Substitutions in a nanobody against the globin domain of Yersinia pestis flavohemoprotein

This site posed a problem of mixed chemistry: on a mostly helical surface, greasy side chains lay among acids and bases. Covering hydrophobic groups can help binding, but covering a charge without giving it a partner carries a cost.

The target was the globin domain of Yersinia pestis flavohemoprotein: MLDTQTIAIVKSTIPLLAATGPKLTAHFYERMFKHHPELKNIFNMSNQSSGDQREALFNAICAYATNIENLAALLPTVERIAQKHTSLNIQPEHYPIVGEHLIATLDELFSPGQAVLDAWAKAYGVLADVFIQRES

The starting binder was this nanobody (VHH): QVQLVESGGGLVRTGGSLRLSCAASGSVSSDDIFKWYRQAPGLQREWIATILDKDSILYASSVEGRFTGSRENEETVYLYLNNLEPEDTAVYYCEVRLSDTEENYWGQGTQVTVSS

In silico complex, binder last:
């Protein structure tokens, strides 16, 4: 699915993720809701605490990066998330919006270079396709 | 257009401290994001810190606990370097990313040299 170079680049960012913690996902949500206020209703209805939501997303990003070579290990987690997305009426067109702001967040926080941004965009696209297939 | 000037570098002994400053000239706002990087000879540029605002600062693991960033105002950020070691020897660069245009501007750098 993902090539060896993309995997290596994504895994090389794990120390950056460790340095940021939930501040990464806090910036992500702030940026996304600034550009897409309509998504607040979807995400607010799915989480009673913004702190819990930020931490949960951060942990999911870390788990994905750590297990990127073996996505089969993540299938039970993917199924639980897909069921939640369906109950929240998450649509396929939301995934590109999320991806755009995730990549922009990495760029704004770290300026890691185009190779890193491209690797994460490709990795996110694979994950988004899995969710879209499971939710359709 | 924005110009950045770093200052405060110099020669310091192991265990010493320095304060680097980065001053922007031109139109910057509180929403713009400052970053600190360093580049040792022959190595790739290394991200050190990102300063979002006075309360929201991110650090690379290699410097966490020893370096502290701060933002004095819209145009000026600092990097306090403590417990310096010879491997901290590098040219230190400031970058600002304008939130509205997504353009990045870089300073020319300030040299930090840590002697044994």
């Amino acid at each position: 699915m993902l090539d060896t170079q993309t995997i290596a680049i994504v895994k090389s960012t794990i120390p950056l993720l460790a340095a940021t913690g939930p501040k990464l996902t806090a910036h992500f949500y702030e940026r996304m809701f600034k550009h897409h206020p309509e998504l607040k209703n979807i995400f607010n209805m799915s989480n009673q605490s913004s702190g819990d939501q930020r931490e949960a997303l951060f942990n999911a990003i870390c788990a994905y990066a750590t297990n990127i070579e073996n996505l089969a290990a993540l299938l039970p987690t993917v199924e639980r998330i897909a069921q939640k997305h369906t109950s929240l009426n998450i649509q396929p067109e939301h995934y590109p919006i999320v991806g755009e702001h995730l990549i922009a967040t990495l760029d704004e926080l770290f300026s890691p270079g185009q190779a890193v941004l491209d690797a994460w965009a490709k990795a996110y696209g694979v994950l988004a396709d899995v969710f879209i297939q499971r939710e359709s | 257009q924005v110009q950045l000037v770093e200052s405060g570098g110099g020669l310091v002994r192991t265990g010493g401290s320095l304060r680097l400053s980065c001053a922007a000239s031109g139109s910057v706002s509180s929403d713009d994001i400052f970053k600190w990087y360093r580049q040792a000879p022959g190595l790739q540029r290394e991200w050190i810190a990102t300063i979002l605002d006075k309360d929201s600062i991110l650090y690379a693991s290699s410097v966490e606990g020893r370096f502290t960033g701060s933002r004095e105002n819209e145009e000026t950020v600092y990097l306090y370097l403590n417990n310096l070691e010879p491997e901290d020897t590098a040219v230190y660069y400031c970058e600002v990313r304008l939130s509205d245009t997504e353009e990045n501007y870089w300073g020319q750098g300030t040299q930090v040299t840590v002697s044994s």

Numbering runs sequentially along each chain, without an antibody scheme. All structures and outcomes here were computed, and only experiments could confirm them. Each candidate was built from and compared with the best design up to that point, called the reference.

1. In the candidate carrying Y59H and R97H, the predicted interaction with the target was strengthened. In CDR3, Arg97 had formed a salt bridge with target Asp107 and rested against Glu108; His97 kept only the Glu108 contact. Position 59, in CDR2, exchanged a glancing touch on target Ala19 for one on Leu16. Binder Lys35 and Ser56 gained hydrogen bonds to the target's Asp107 backbone and Lys23, respectively, which may have offset the lost bridge. Neither substitution could be credited alone, and both entered the reference.

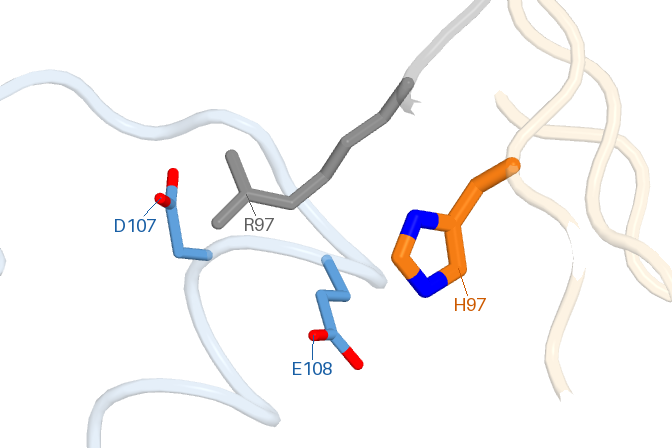
R97H beside target Asp107 and Glu108, with the old side chain gray, the new one orange and target residues blue. Each close-up shows one of several predicted models, with close polar atoms joined by dashes; the text counts only contacts that most of the models share.

2. Adding D53G was expected to make binding much weaker. Asp53, in CDR2, had formed a salt bridge with target Lys23, whereas glycine made no lasting contact. The hydrogen bond from binder Ser56 to that lysine also disappeared. Removing the carboxylate probably left Lys23 poorly compensated, so Asp53 stayed.

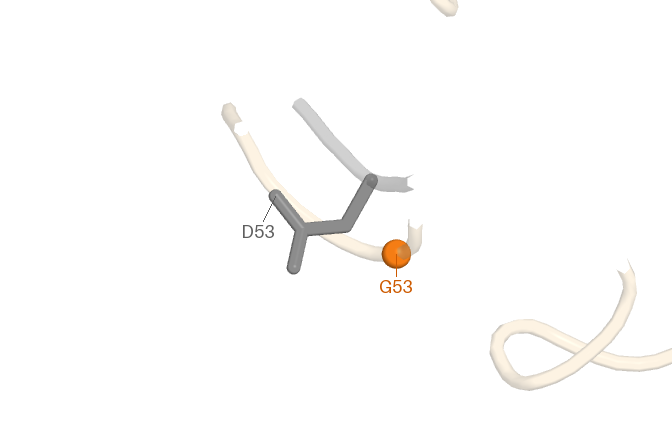
D53G, with the old binder overlaid on the new pose and no target residue near enough to draw.

3. Together, D53Q and S56D were predicted to be neutral for binding. Gln53 lost the salt bridge to target Lys23, but Asp56 formed one where serine had offered a hydrogen bond, and the binder shifted on the target. This suggested that the lysine's acidic partner could come from either CDR2 position. The reference was unchanged.

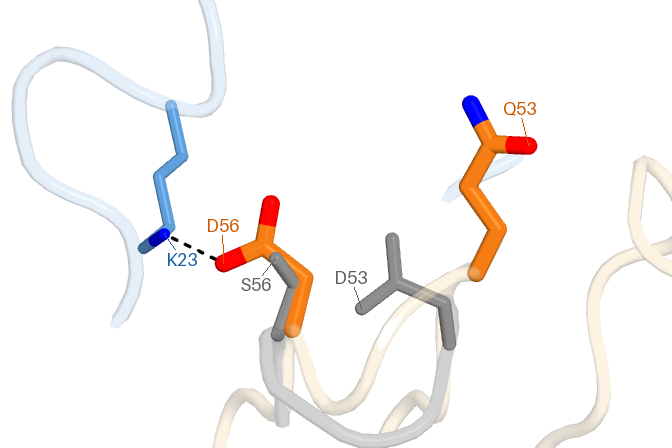
S56D and D53Q near target Lys23, with the old binder overlaid on the new pose.

4. In this model, S99K appeared to leave the binder better at binding the target. Ser99, in CDR3, had hydrogen-bonded through its backbone to target Lys34. Lysine preserved that bond and added a salt bridge to target Glu30, plausibly because its long, positive side chain reached an acid that serine could not. Lys99 was carried forward.

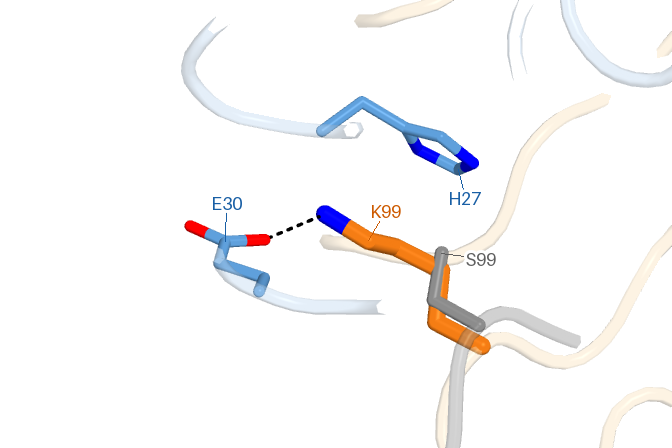
S99K with target His27 and Glu30.

5. All told, the candidate with L52Q and D53G was predicted to bind far more weakly, and was set aside. No reliable pose emerged, so its contacts could not be read. In the reference, these CDR2 positions had supplied a leucine against target Leu109 and the acid paired with Lys23. D53G had already been costly alone, leaving the glutamine's share unknown.

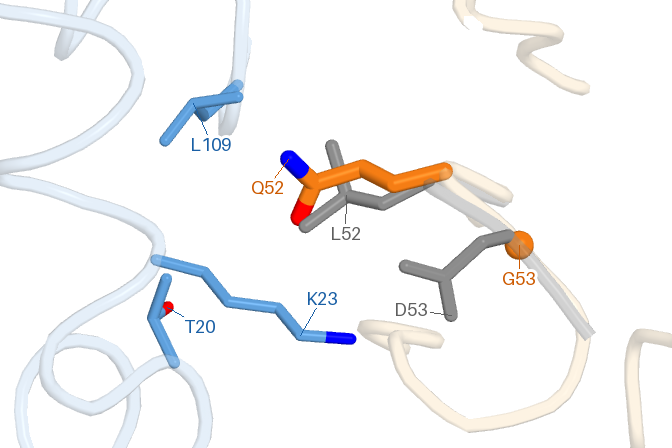
L52Q and D53G, overlaid on the earlier design's pose, with target Thr20, Lys23 and Leu109.

6. The reversion H97R fell far short of the reference in predicted binding. Like histidine, arginine lay against target Glu108, and it even formed a salt bridge there, but it also brought positive charge close to target Arg31. Binder Asp53 lost its bridge to Lys23 as well. Repulsion and that lost pairing may have outweighed the new bridge, and His97 was retained.

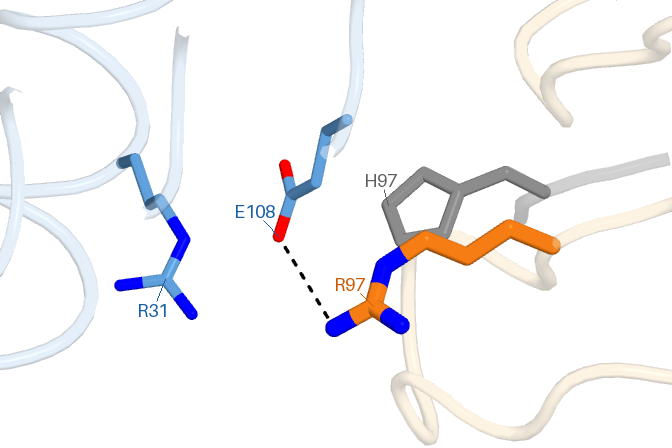
H97R with target Arg31 and Glu108.

7. In the S56T candidate, the modelled interaction with the target was strengthened. Serine and threonine both hydrogen-bonded to target Lys23 and lay against it, so the contacts did not explain the gain. Threonine's branched side chain might have steadied CDR2 while keeping the hydroxyl. Thr56 joined the reference.

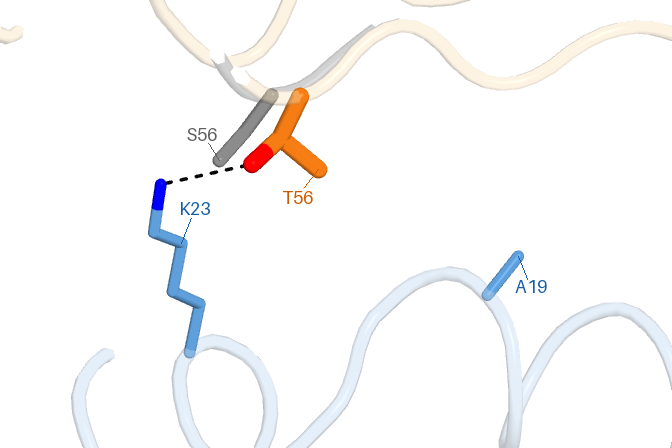
S56T with target Ala19 and Lys23.

8. Adding H97R to this updated reference was expected to make binding weaker. Arginine again went beyond histidine's simple contact by bridging to target Glu108, and again approached Arg31. This time binder Glu102 lost its salt bridge to Arg31, and Lys99 lost contact with target His27. The penalty was smaller than before, but both results suggested that a long cation fitted poorly here. His97 stayed.

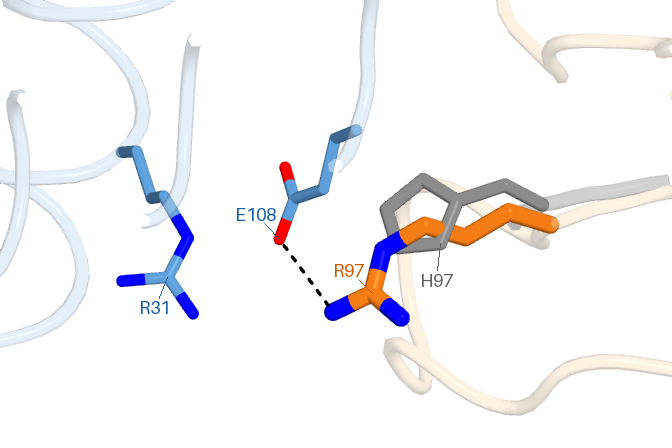
H97R near target Arg31 and Glu108.

9. The combination of D53T and T56S was predicted to be strongly unfavorable for binding. Thr53 only grazed target Lys23, where aspartate had formed a salt bridge, and Ser56 touched the lysine without threonine's hydrogen bond. Unlike candidate 3, this one supplied no replacement acid, which probably mattered, although it also undid a helpful substitution. Neither change was kept.

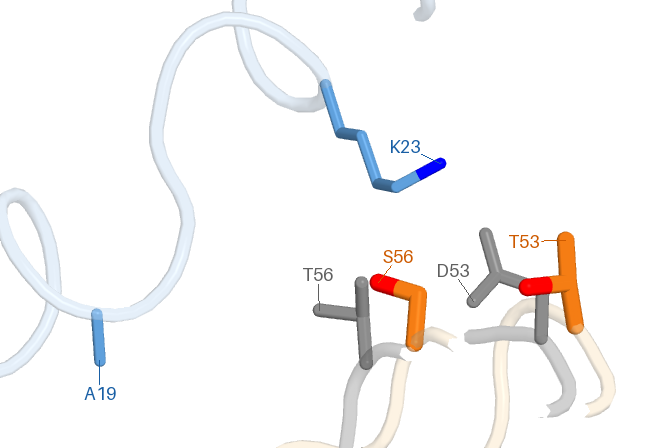
T56S and D53T with target Ala19 and Lys23.

10. In this model, K99R appeared to leave the binder no better or worse at binding the target. Arginine reproduced lysine's contacts with target His27, Glu30 and the Lys34 side of the site, adding a hydrogen bond to His27 without evident benefit. Either long cation seemed able to serve Glu30, and the reference kept lysine.

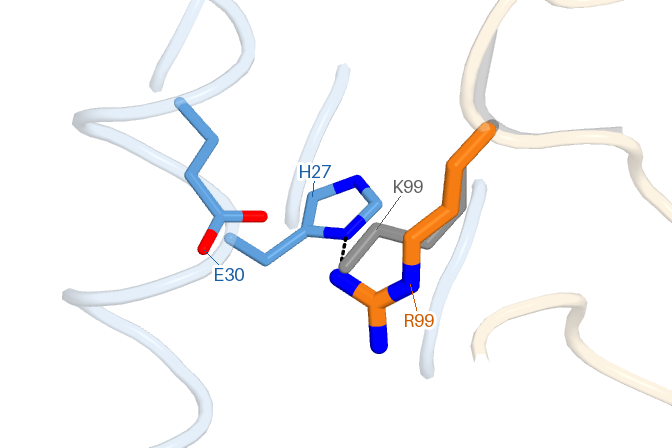
K99R with target His27 and Glu30.

11. Overall, the L58I candidate was predicted to bind much as the reference did. At this CDR2 position, leucine and isoleucine both nestled against target Ala19 and Phe110. The patch apparently accepted either shape of a medium-sized hydrophobic side chain. Leu58 remained.

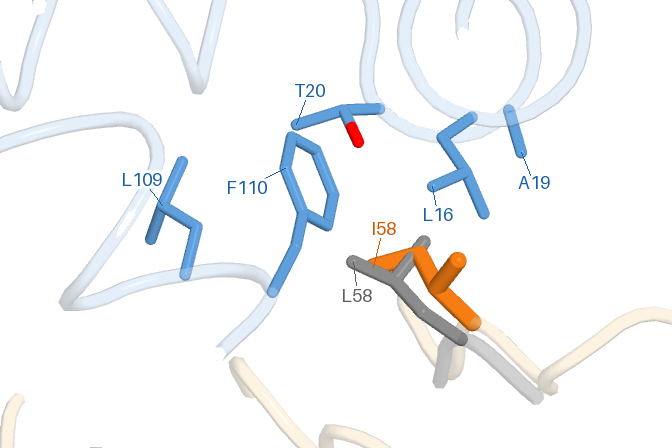
L58I among target Leu16, Ala19, Thr20, Leu109 and Phe110.

12. The pair I33W and L52F trailed the reference by a wide margin in predicted binding. In CDR1, Ile33 had only brushed target His27, Glu108 and Leu109; tryptophan pressed against all three and hydrogen-bonded to the Glu108 backbone. Phe52 added Leu109 to the Lys23 contact that leucine now made. However, binder Asp53 lost its bridge to Lys23, Thr50 its packing against Leu109, and Trp47 its contact with Ser111. One or both rings may have crowded out existing interactions, and the pair was dropped.

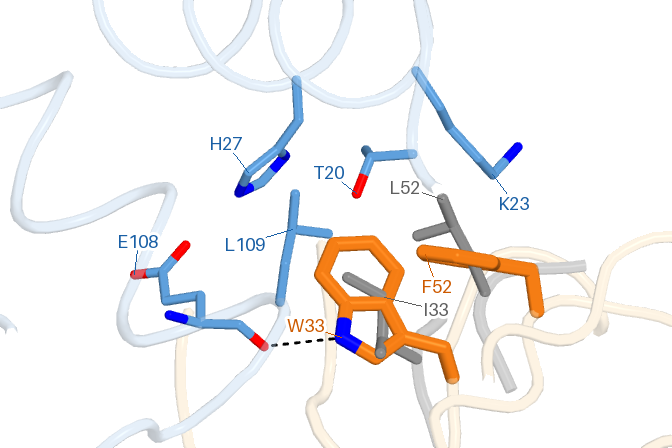
I33W and L52F with target Thr20, Lys23, His27, Glu108 and Leu109.

13. In the candidate with L58I and E103R, the predicted interaction was preserved. Ile58 kept leucine's contacts with target Ala19 and Phe110 and also reached Thr20. Position 103, in CDR3, made no persistent target contact as either glutamate or arginine, which probably explained why reversing its charge mattered so little. The reference stood.

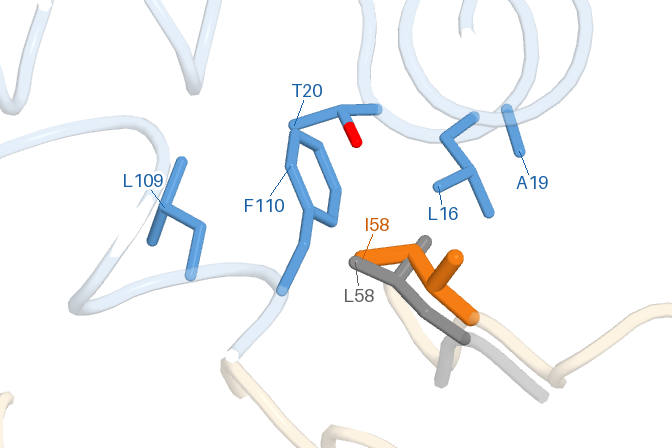
L58I with target Leu16, Ala19, Thr20, Leu109 and Phe110.

14. Adding D53G and D55W was expected to make binding much weaker. Both CDR2 aspartates had been near target Lys23, Asp53 in a salt bridge and Asp55 in marginal contact. Neither replacement engaged the target steadily. Losing Asp53 could have accounted for the result, with no sign that tryptophan compensated, and both acids were retained.

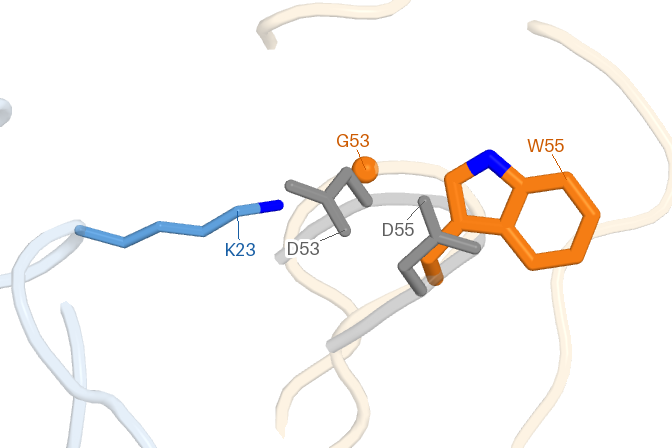
D53G and D55W with target Lys23.

15. Together, L52Q and K99L were predicted to be highly unfavorable for binding. Gln52 lay against target Leu109 instead of Lys23. Leu99 gave up lysine's Glu30 salt bridge, His27 contact and backbone bond to Lys34, merely skimming Lys34 and Glu108. Binder Trp47 and Leu58 also lost touch with target Leu16 and Ala19, respectively. A hydrocarbon seemed ill suited to the charged surroundings of position 99, though the two effects could not be separated. Neither substitution was adopted.

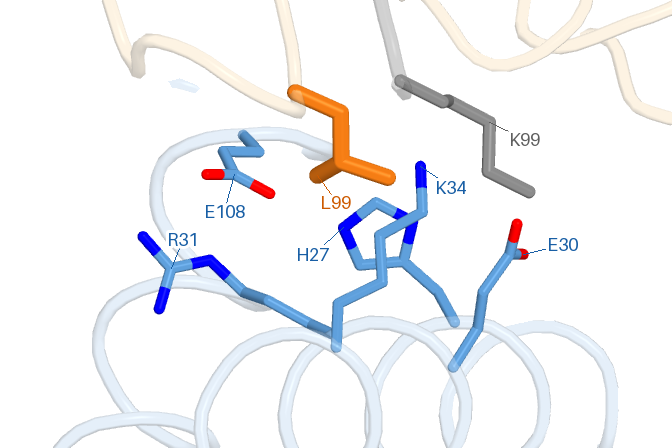
K99L with target His27, Glu30, Arg31, Lys34 and Glu108.

16. In this model, T50E with E102D appeared to leave the binder far worse at binding, and no dependable pose was found. Thr50, in CDR2, had sat against target Leu109 and hydrogen-bonded to its backbone. Glu102, in CDR3, had bridged to target Arg31 and Lys34 and hydrogen-bonded to His35. Glutamate may have put charge against a greasy surface, or aspartate may have been too short to reach those partners. Both ideas remained conjecture, and the reference stood.

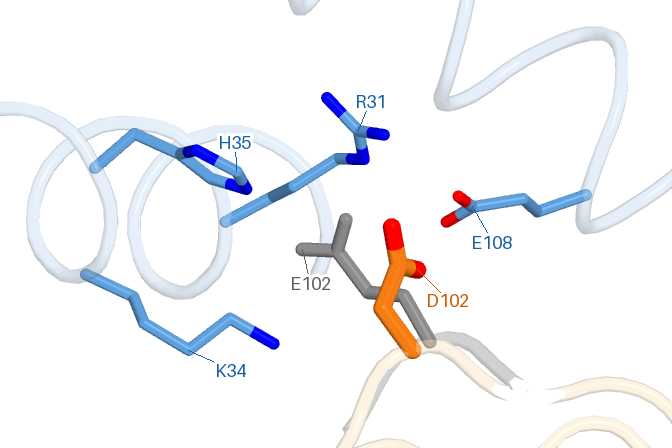
E102D, overlaid on the earlier design's pose, with target Arg31, Lys34, His35 and Glu108.

17. On balance, the L52I candidate was predicted to bind no differently. Leucine had leaned on target Lys23, while isoleucine leaned on Leu109. Trading one contact for another with a similarly sized hydrophobic group apparently cost little, and Leu52 was kept.

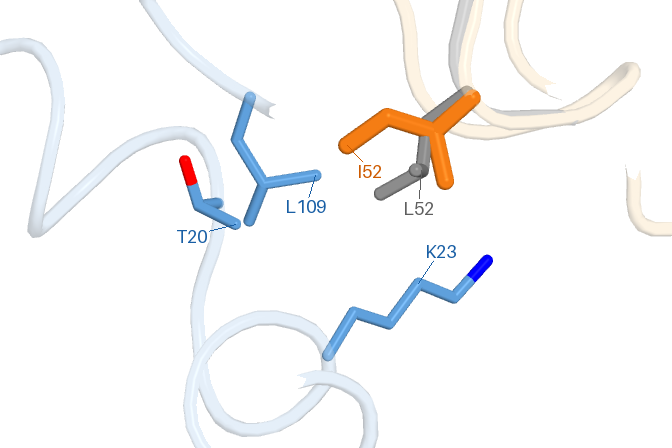
L52I with target Thr20, Lys23 and Leu109.

18. L58K placed well below the reference, with much weaker predicted binding. Lysine abandoned leucine's packing against target Ala19 and Phe110, instead touching Leu16 and Thr20 and hydrogen-bonding to the Ala19 backbone. Binder Trp47 also lost its contact with Leu16. Since isoleucine had been tolerated, the likely problem was introducing charge into a hydrophobic patch. Leu58 stayed.

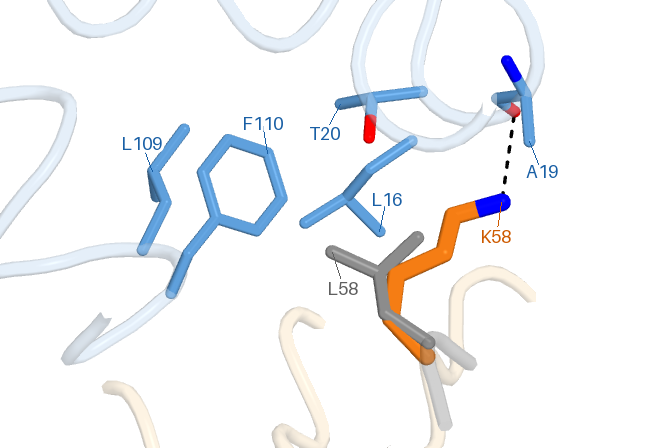
L58K among target Leu16, Ala19, Thr20, Leu109 and Phe110.

The best design overall was candidate 7, which carried S56T, Y59H, R97H and S99K. It had a confidently modelled interface and was predicted to bind far better than the starting nanobody.

Its sequence was: QVQLVESGGGLVRTGGSLRLSCAASGSVSSDDIFKWYRQAPGLQREWIATILDKDTILHASSVEGRFTGSRENEETVYLYLNNLEPEDTAVYYCEVHLKDTEENYWGQGTQVTVSS

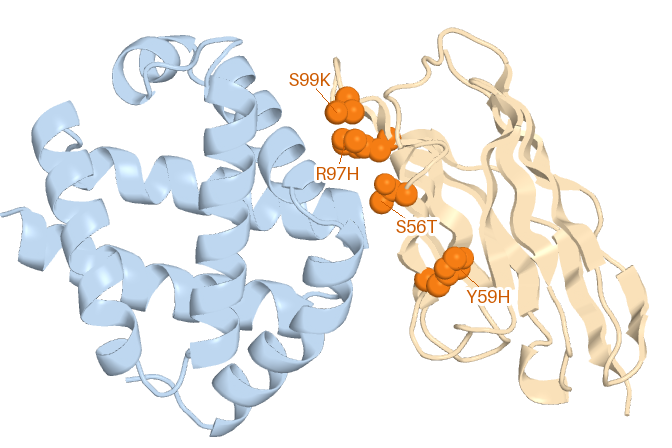
The whole final complex, with the target pale blue, the binder pale orange and side chains that differ from the start as orange spheres.

The predictions favored an acid for target Lys23, supplied by binder Asp53 and supported by Thr56, although an acid at 56 could stand in. In CDR3, they favored lysine or arginine at 99 for target Glu30, and histidine over arginine at 97, beside Glu108. Medium-sized hydrophobic residues, leucine or isoleucine, suited position 58 against target Ala19 and Phe110, and position 52 near Lys23 and Leu109.

Other parts of the modelled interface were never varied alone. Binder Glu102 engaged target Arg31, Lys34 and His35. Binder Lys35, Tyr37 and Thr50 hydrogen-bonded along the target stretch from Asp107 to Ser111, while framework Trp47 covered Leu16 and Phe110.

The predictions argued against leaving target Lys23 without an acidic partner, placing arginine at binder position 97 near target Arg31, or putting lysine at 58. They also disfavored the paired large aromatics at 33 and 52, whose added contacts came at the expense of established ones.